The target is an ACT domain-containing protein from Peptoniphilus.

Target sequence: MKAVINIVGKDKVGIVHKSTGLLVKYGINIVDINQTIIDGYFNMIMIVDISKMSGSFDDLIHDYGKLEREIEVKIKVMHEDIFNAMHII

Starting antibody Fv, numbered sequentially along each chain: VH: QVQLQQSGPGLVKPSQTLSLTCGISGDSGSGSIEAWNWLRQSPSRGLEWLGRTFQYDEWFNDYAVSMKSRITINPDTSRNQFSLQLNSVTPEDTAVYYCARIRFSGGGFGEDPDPVWGRGTLVTVSS VL: QSVLTQPPSASGTPGQRVTISCSGSSSNIGYSDVNWYQQVPGKPPKLLIYYDDSRPSGVSDRFSGSKSGTSASLAISGLQSEDEADYYCEAWDIPTGDTVFGGGTKLTVL

Co-folded model of the target and the binder:
């Protein structure tokens, strides 16, 4: 079972550290990570394995919501299945 | 029968803002999970996804990387509409623009997709 | 350039089976489910296949999808004149976070 975490905003020191730190808190492994910085805008997408995570997925979403406000970026956290459904048009 | 009605100008001058709206008529569904997309199509670039808006706990907008600095998509749920604004257009933005809504009638995301597309609006960017 | 590569054209005769390929990478087709769209001239695209191989209600079982590695394929069996259309593959692309389409394949029924 996997999730997608997308982080977008103005580039700031520590975005990668803080965002991946939440994964450590829940014991979540990164399956893939892609980062692009274009004209000072940070865009990162993480595919993570939540099959053995501690805590609940709702707790993870809540913690990323707090981080979103703390570092003033947009963070989207979804189960992989919801994400895959969303690109159907 | 559900239909998407697109409206907006067919001619826009370079450096101006392209604005389109898409309204939904004939819709009788309730409790459905939905996402709304804007796309465009031109002979030189083919079919391009521009962005989407949807609600999952909160409203999310996803924009194509190439468009992020210029694009805004806004839902207007009270009017059953959603809009596209694309700033600072150039002739390379000339295309047929489509709105599309995907609804999942099976009770969960990805279950029984029920897509509907607008008929398209040709927008020409020229002096 | 399209992130997903399709042949620009394909052809077949009525009753034949034709396939249309879509090539990508491990960061799009290799990860993402692939969707397919049919576009008849003068009309908007129509969802034909979702989740690699599923058909929406109302789509003929003559259409089938498959995926292997970083390539996807649309097959049309029992080819009919109304199948003459443009066909697009679509997937999510990890490096950009975008929904991306192939360049399209124009199918001619001879």
């Amino acid at each position: 079972m996997k999730a997608v975490i997308n982080i977008v905003g103005k580039d700031k020191v520590g975005i990668v550290h803080k965002s991946t730190g939440l994964l450590v808190k829940y014991g979540i492994n990164i399956v893939d990570i892609n980062q692009t910085i274009i004209d000072g805008y940070f865009n990162m997408i993480m595919i993570v394995d939540i099959s053995k995570m501690s805590g609940s997925f709702d707790d993870l979403i809540h913690d990323y919501g707090k981080l979103e406000r703390e570092i003033e970026v947009k963070i989207k956290v979804m189960h992989e299945d919801i994400f895959n459904a969303m690109h159907i048009i | 029968q559900v239909q998407l009605q697109q409206s907006g100008p067919g001619l826009v001058k370079p450096s101006q803002t392209l604005s389109l709206t898409c309204g939904i008529s004939g819709d009788s569904g309730s409790g459905s999970i939905e996402a709304w997309n804007w796309l465009r199509q031109s002979p030189s670039r083919g079919l391009e996804w521009l962005g989407r808006t949807f609600q999952y706990d909160e409203w999310f907008n996803d924009y194509a990387v190439s468009m992020k600095s210029r694009i805004t998509i806004n839902p207007d749920t009270s009017r059953n509409q959603f809009s596209l604004q694309l700033n600072s257009v150039t002739p390379e933005d000339t295309a047929v623009y489509y709105c599309a809504r995907i609804r999942f009638s099976g009770g969960g995301f990805g279950e029984d997709p029920d897509p509907v597309w607008g008929r398209g609006t040709l927008v020409t960017v020229s002096s | 350039q399209s992130v997903l590569t399709q042949p620009p054209s394909a052809s077949g005769t009525p009753g034949q089976r034709v396939t249309i390929s879509c090539s990508g990478s491990s960061s799009n087709i290799g990860y993402s489910d692939v969707n397919w769209y049919q576009q008849v001239p003068g009309k908007p695209p129509k969802l034909l296949i979702y989740y690699d191989d599923s058909r929406p209600s109302g789509v003929s079982d003559r259409f089938s999808g498959s995926k292997s590695g970083t390539s996807a394929s649309l097959a049309i069996s029992g080819l009919q004149s109304e199948d003459e259309a443009d066909y697009y593959c679509e997937a999510w692309d990890i490096p950009t976070g975008d929904t991306v389409f192939g360049g399209g394949t124009k199918l001619t029924v001879l």

All structures and binding outcomes here are predictions, with no affinity measurements behind them.

## Heavy-chain F60L/F104L

In silico, heavy-chain F60L/F104L should not alter affinity. Leu60 in CDR-H2 rests against target Lys76 as the phenylalanine does, while Leu104 in CDR-H3 keeps target Ala85 and adds Met86. Neither contact seems to need an aromatic ring, but the starting design stays.

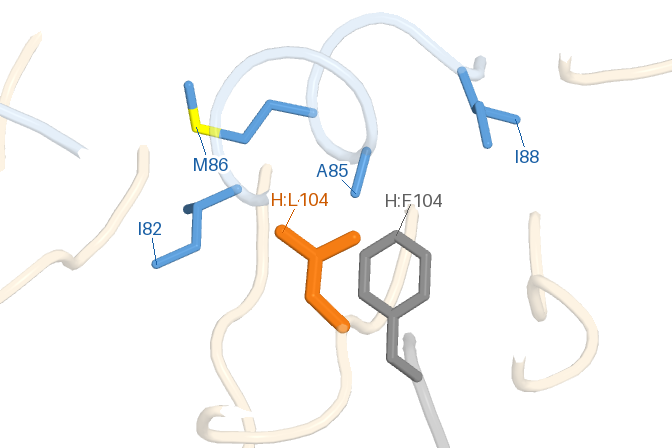
Heavy-chain F104L near target Ala85 and Met86, with the old side chain gray, the new one orange and the target blue. Throughout, dashed lines are the polar contacts of just the one model drawn; the text counts only contacts that most of the models share.

## Heavy-chain E58R/F104I

Consider heavy-chain E58R/F104I, which is predicted to improve binding. Glu58 puts a negative charge beside target Glu68, whereas Arg58 forms a salt bridge with it and hydrogen-bonds to the target's Ile75 backbone. Ile104 extends the packing from target Ala85 to Ile82 and Met86. Turning repulsion into attraction is a plausible cause, though the two effects are not separated. Both mutations carry forward.

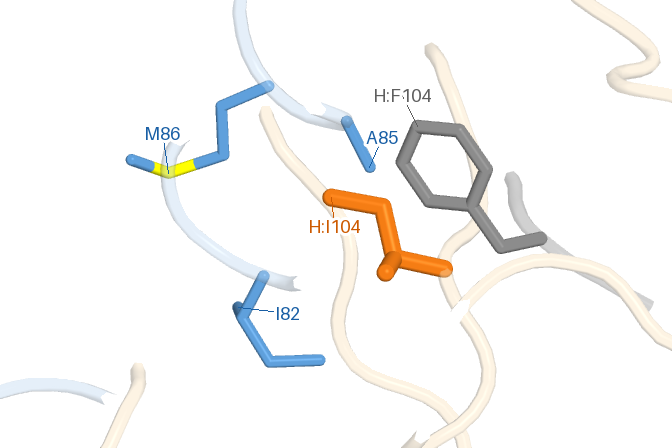
Heavy-chain F104I near target Ile82, Ala85 and Met86, with the old binder overlaid on the new pose.

## Heavy-chain R52S

Due to heavy-chain R52S, the modelled interaction is severely undermined. Arg52 only grazes target Met86, His87 and Ile89, and serine makes no lasting contact. The pose shifts, and heavy-chain Phe54 and Tyr56 both lose target Met78. Arginine may therefore help position CDR-H2, since its direct contacts hardly explain the drop.

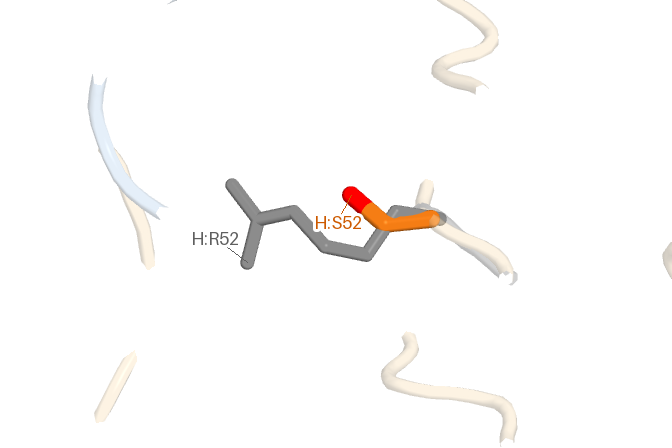
Heavy-chain R52S, with the old binder overlaid on the new pose and no target residue close enough to draw.

## Light-chain I94Y

Light-chain I94Y raises predicted binding over the best design so far. Ile94 in CDR-L3 simply lies against target Asn34. Tyrosine keeps that contact, adds a hydrogen bond to it and reaches target Ile45, while its backbone bonds to target Asn43. A ring with a hydroxyl seems suited to this partly polar, partly hydrophobic patch. Tyr94 is kept.

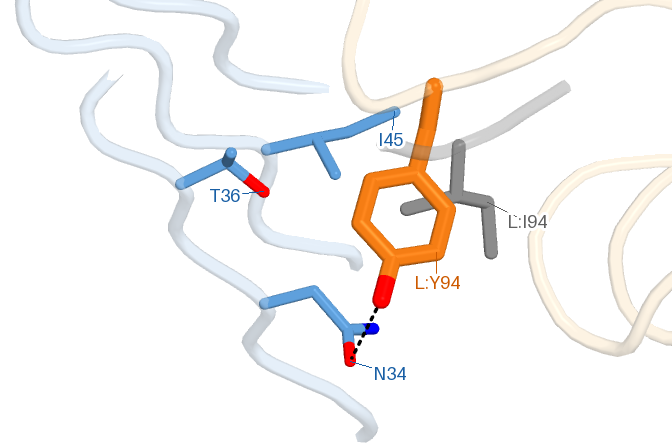
Light-chain I94Y near target Asn34, Thr36 and Ile45.

## Heavy-chain Y56K/G108Y

In silico, heavy-chain Y56K/G108Y should lower affinity sharply. Tyr56 covers target Met78 and Ile82 and hydrogen-bonds to the His79 backbone, but lysine retains only Met78. Tyr108 finds no steady partner, where glycine brushes target Asp81. A charge on this hydrophobic patch may be costly, as may replacing a flexible loop glycine.

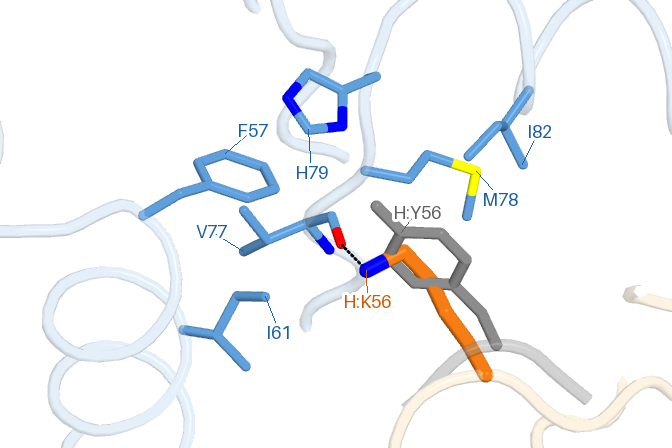
Heavy-chain Y56K near target Met78, His79 and Ile82.

## Heavy-chain R58E, light-chain W92F/Y94I

Consider heavy-chain R58E with light-chain W92F/Y94I, which is expected to worsen binding. Glu58 trades the salt bridge for repulsion with target Glu68, and Ile94 gives up the hydrogen bond to target Asn34. Phe92 preserves tryptophan's packing on target Ile45, Phe83 and His87, but not its bond to His87. The two reversions could account for the loss, so this says little about Phe92.

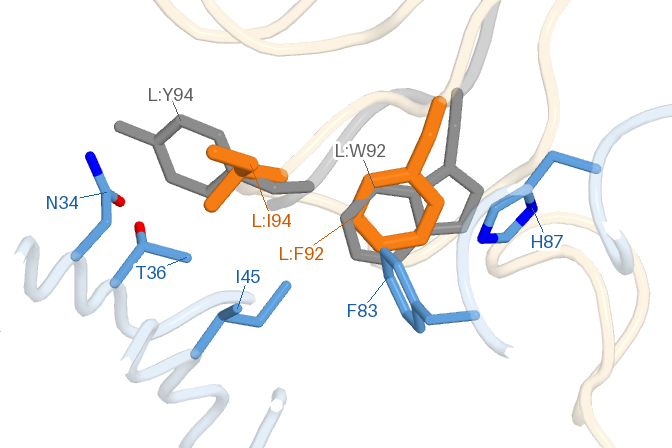
Light-chain W92F/Y94I near target Asn34, Ile45, Phe83 and His87.

## Heavy-chain F54Y/Y56R/D57M

Due to heavy-chain F54Y/Y56R/D57M, the computed interaction is badly weakened. Tyr54 keeps target Met78 and Met86 but loses Lys76, and Arg56 merely skims the patch that tyrosine covers. Met57 adds target His62 to aspartate's contact with Ile61. A positive charge at position 56 is again suspect, though not isolated.

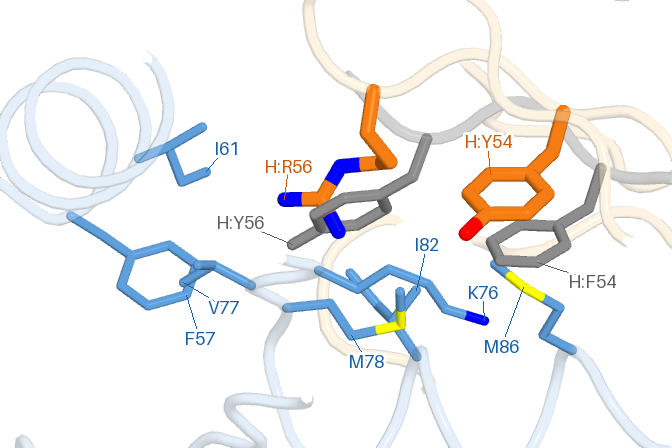
Heavy-chain F54Y/Y56R near target Lys76, Met78, Ile82 and Met86.

## Light-chain E90N

Light-chain E90N leaves predicted binding level with the best design so far. By this stage Glu90 is only marginally in contact with target His87 and Ile89, and asparagine just grazes His87. The charge appears dispensable, but Glu90 stays.

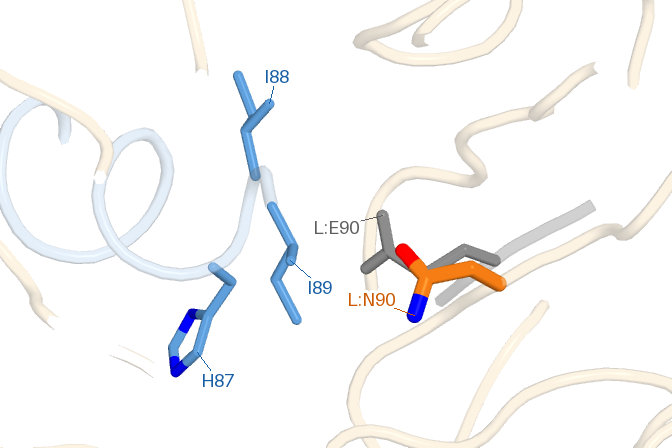
Light-chain E90N near target His87, Ile88 and Ile89.

## Heavy-chain D57L, light-chain Y94H

In silico, heavy-chain D57L with light-chain Y94H should lower affinity greatly. Leu57 touches target Ile61 just as aspartate does. His94 still meets target Asn34 and Ile45 but loses the hydrogen bonds to Asn34 and Asn43. Heavy-chain Tyr56 also loses its bond to target His79, so the damage could come from either chain.

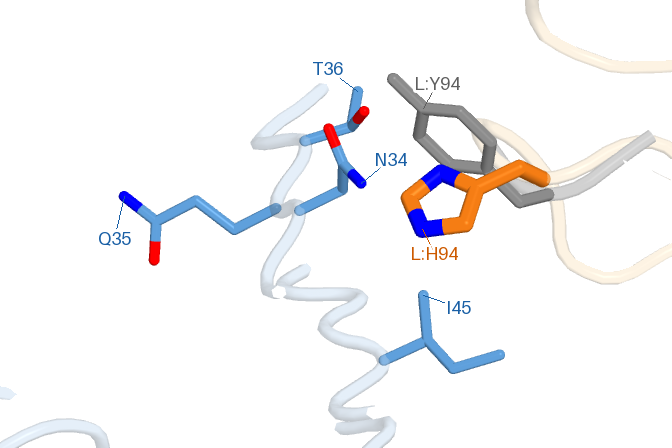
Light-chain Y94H near target Asn34, Thr36 and Ile45.

## Heavy-chain D57F, light-chain W92T

Consider heavy-chain D57F with light-chain W92T, which tends to worsen modelled binding. Phe57 gains no partner beyond target Ile61. Thr92 still touches target Phe83 and His87, but loses Ile45 and the hydrogen bond to His87. Threonine may be too small to span this surface, although Phe57 could share the blame.

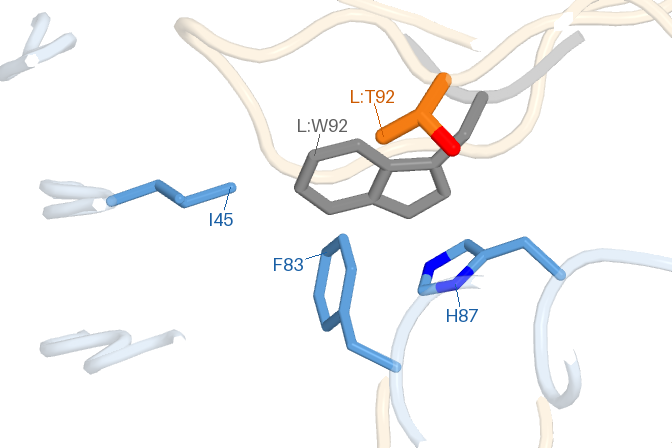
Light-chain W92T near target Ile45, Phe83 and His87.

## Heavy-chain F60L, light-chain Y31S

Due to heavy-chain F60L with light-chain Y31S, the predicted interaction is undermined. Leu60 again keeps target Lys76. In CDR-L1, Tyr31 leans on target Ile45, while serine has no stable contact, and light-chain Trp92 and Tyr94 lose their bonds to target His87 and Asn34. Since F60L appears tolerated in the first variant, Y31S is the likelier cause in this setting.

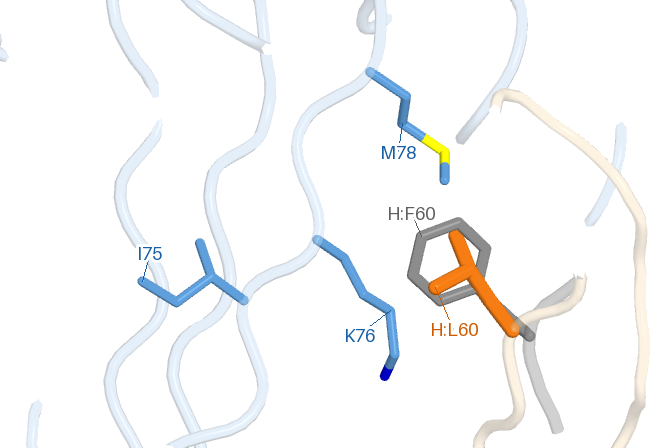
Heavy-chain F60L near target Ile75, Lys76 and Met78.

## Light-chain Y31K/W92F/T99D

Light-chain Y31K/W92F/T99D lifts computed binding above the best design so far. Lys31 exchanges packing on target Ile45 for a salt bridge to Asp32 and a hydrogen bond to Asn34, which light-chain Tyr94 stops bonding to. Phe92 keeps tryptophan's packing but not its hydrogen bond to target His87. Asp99 now bonds to that histidine, possibly compensating, and retains threonine's contact with target Ile89. All three carry forward.

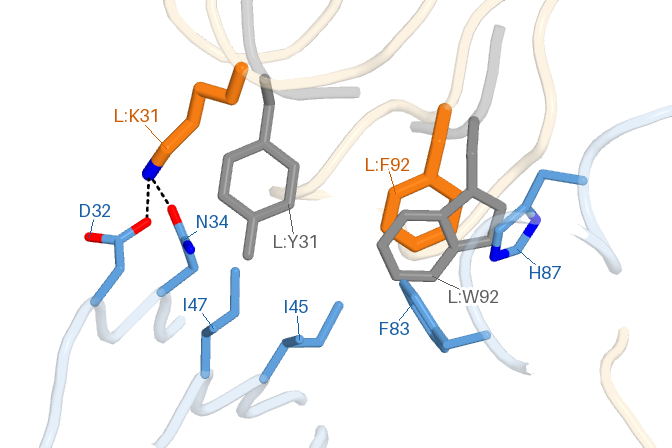
Light-chain Y31K/W92F near target Asp32, Asn34, Ile45, Phe83 and His87.

## Light-chain K31S

In silico, light-chain K31S should not alter affinity. Serine loses both the salt bridge to target Asp32 and the bond to Asn34, so these apparently contribute little. The previous gain more likely comes from W92F, T99D or both, and the cost of serine at 31 seems to depend on its surroundings. Lys31 stays.

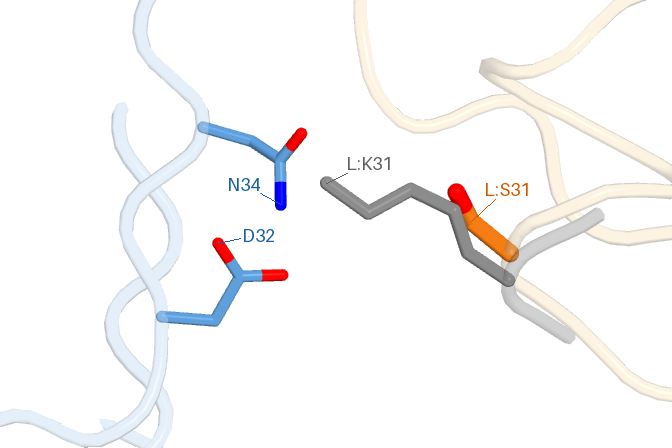
Light-chain K31S near target Asp32 and Asn34.

## Heavy-chain P115L

Consider heavy-chain P115L, which is predicted to leave binding alone. Proline and leucine both contact the target's terminal Ile89. Heavy-chain Ile102 gains target Ile88 while light-chain Phe101 loses Ile89, which looks like an even hydrophobic trade. Pro115 is retained.

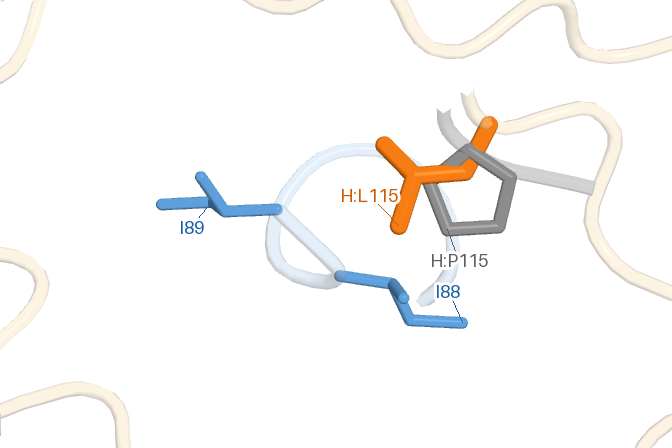
Heavy-chain P115L near target Ile88 and Ile89.

## Heavy-chain Y56L/P113Y, light-chain T96Q

With heavy-chain Y56L/P113Y and light-chain T96Q, the modelled interaction is undisturbed. Leu56 keeps target Met78 but loses Ile82 and the His79 bond. Tyr113 adds target Ala85 to proline's contact with Ile88, and position 96 remains peripheral. Position 56 may accept a hydrophobic residue better than a charged one, or Tyr113 may offset a loss. None of the three is kept.

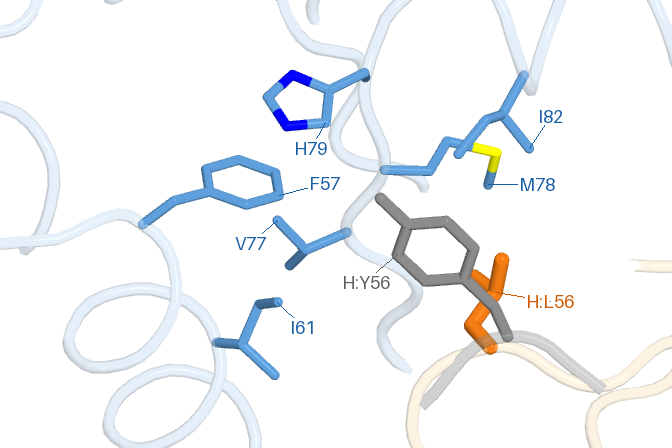
Heavy-chain Y56L near target Met78, His79 and Ile82.

## Heavy-chain F54L, light-chain D99F

Heavy-chain F54L with light-chain D99F takes predicted binding far below the best design so far. Leu54 holds only target Met86, losing Lys76 and Met78. Phe99 still touches target His87 and Ile89 but cannot make aspartate's hydrogen bond, and heavy-chain Arg52 loses its own bond to His87. Lost aromatic coverage and lost polar pairing are both plausible causes.

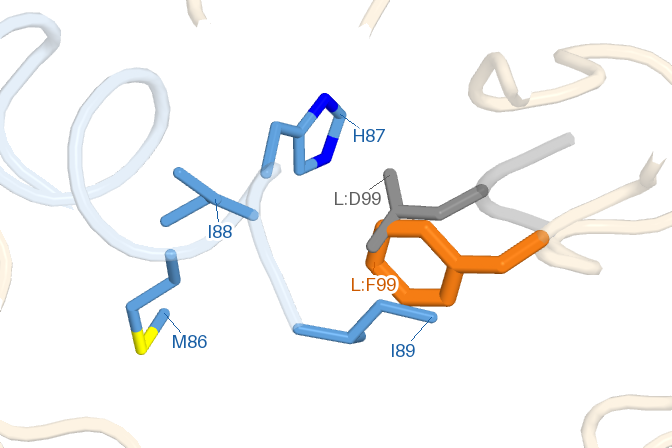
Light-chain D99F near target Met86, His87, Ile88 and Ile89.

## Heavy-chain N37S/F60W, light-chain N35V

In silico, heavy-chain N37S/F60W with light-chain N35V should leave affinity about the same. Ser37 swaps packing on target Ile89 for a bond to its backbone, while Val35 swaps a bond to the target's His87 backbone for packing on Ile88. Trp60 adds target Ile75 to Lys76, but heavy-chain Arg58 loses its bond to Ile75. These exchanges seem to cancel, and none is kept.

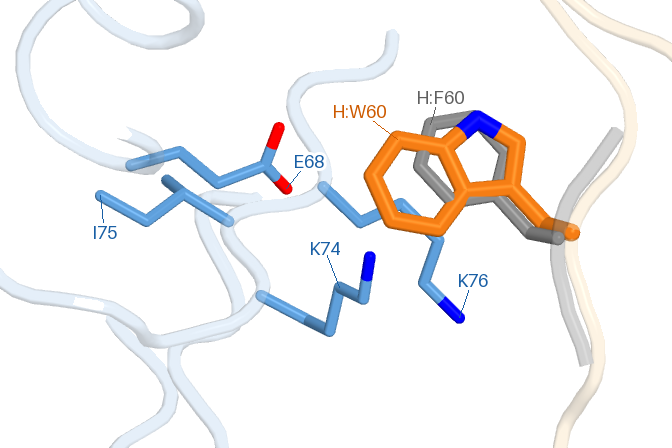
Heavy-chain F60W near target Ile75 and Lys76.

## What this target wants

The best design overall carries heavy-chain E58R/F104I and light-chain Y31K/W92F/I94Y/T99D. It is predicted to bind far better than the start, with a confidently modelled interface.

Final sequence: VH: QVQLQQSGPGLVKPSQTLSLTCGISGDSGSGSIEAWNWLRQSPSRGLEWLGRTFQYDRWFNDYAVSMKSRITINPDTSRNQFSLQLNSVTPEDTAVYYCARIRISGGGFGEDPDPVWGRGTLVTVSS VL: QSVLTQPPSASGTPGQRVTISCSGSSSNIGKSDVNWYQQVPGKPPKLLIYYDDSRPSGVSDRFSGSKSGTSASLAISGLQSEDEADYYCEAFDYPTGDDVFGGGTKLTVL

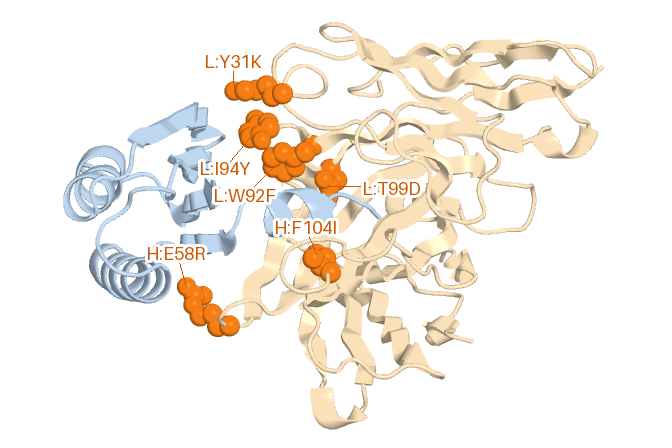
The final complex, with the target pale blue, the binder pale orange and the mutated side chains as orange spheres.

The predictions favor enclosing the target's C-terminal Ile88 and Ile89 with hydrophobic residues from both chains, and giving target His87 polar partners such as light-chain Asp99 and heavy-chain Arg52. On the heavy chain, they favor arginine at 58 opposite target Glu68, phenylalanine at 54 and an uncharged ring or hydrophobic residue at 56 over target Met78, and isoleucine at 104 against target Ile82, Ala85 and Met86. On the light chain, they favor an aromatic at 92 across target Ile45, Phe83 and His87, and tyrosine at 94 by target Asn34. Heavy-chain 60 and 115 and light-chain 90 look tolerant, and the light-chain Lys31 salt bridge looks optional.

The clearest thing to avoid is shortening heavy-chain Arg52 to serine. On evidence from combined mutations only, the predictions also argue against an acid at heavy-chain 58, a positive charge at 56 or a bulky hydrophobic residue at 57, and against a small residue at light-chain 92 or a nonpolar one at 99.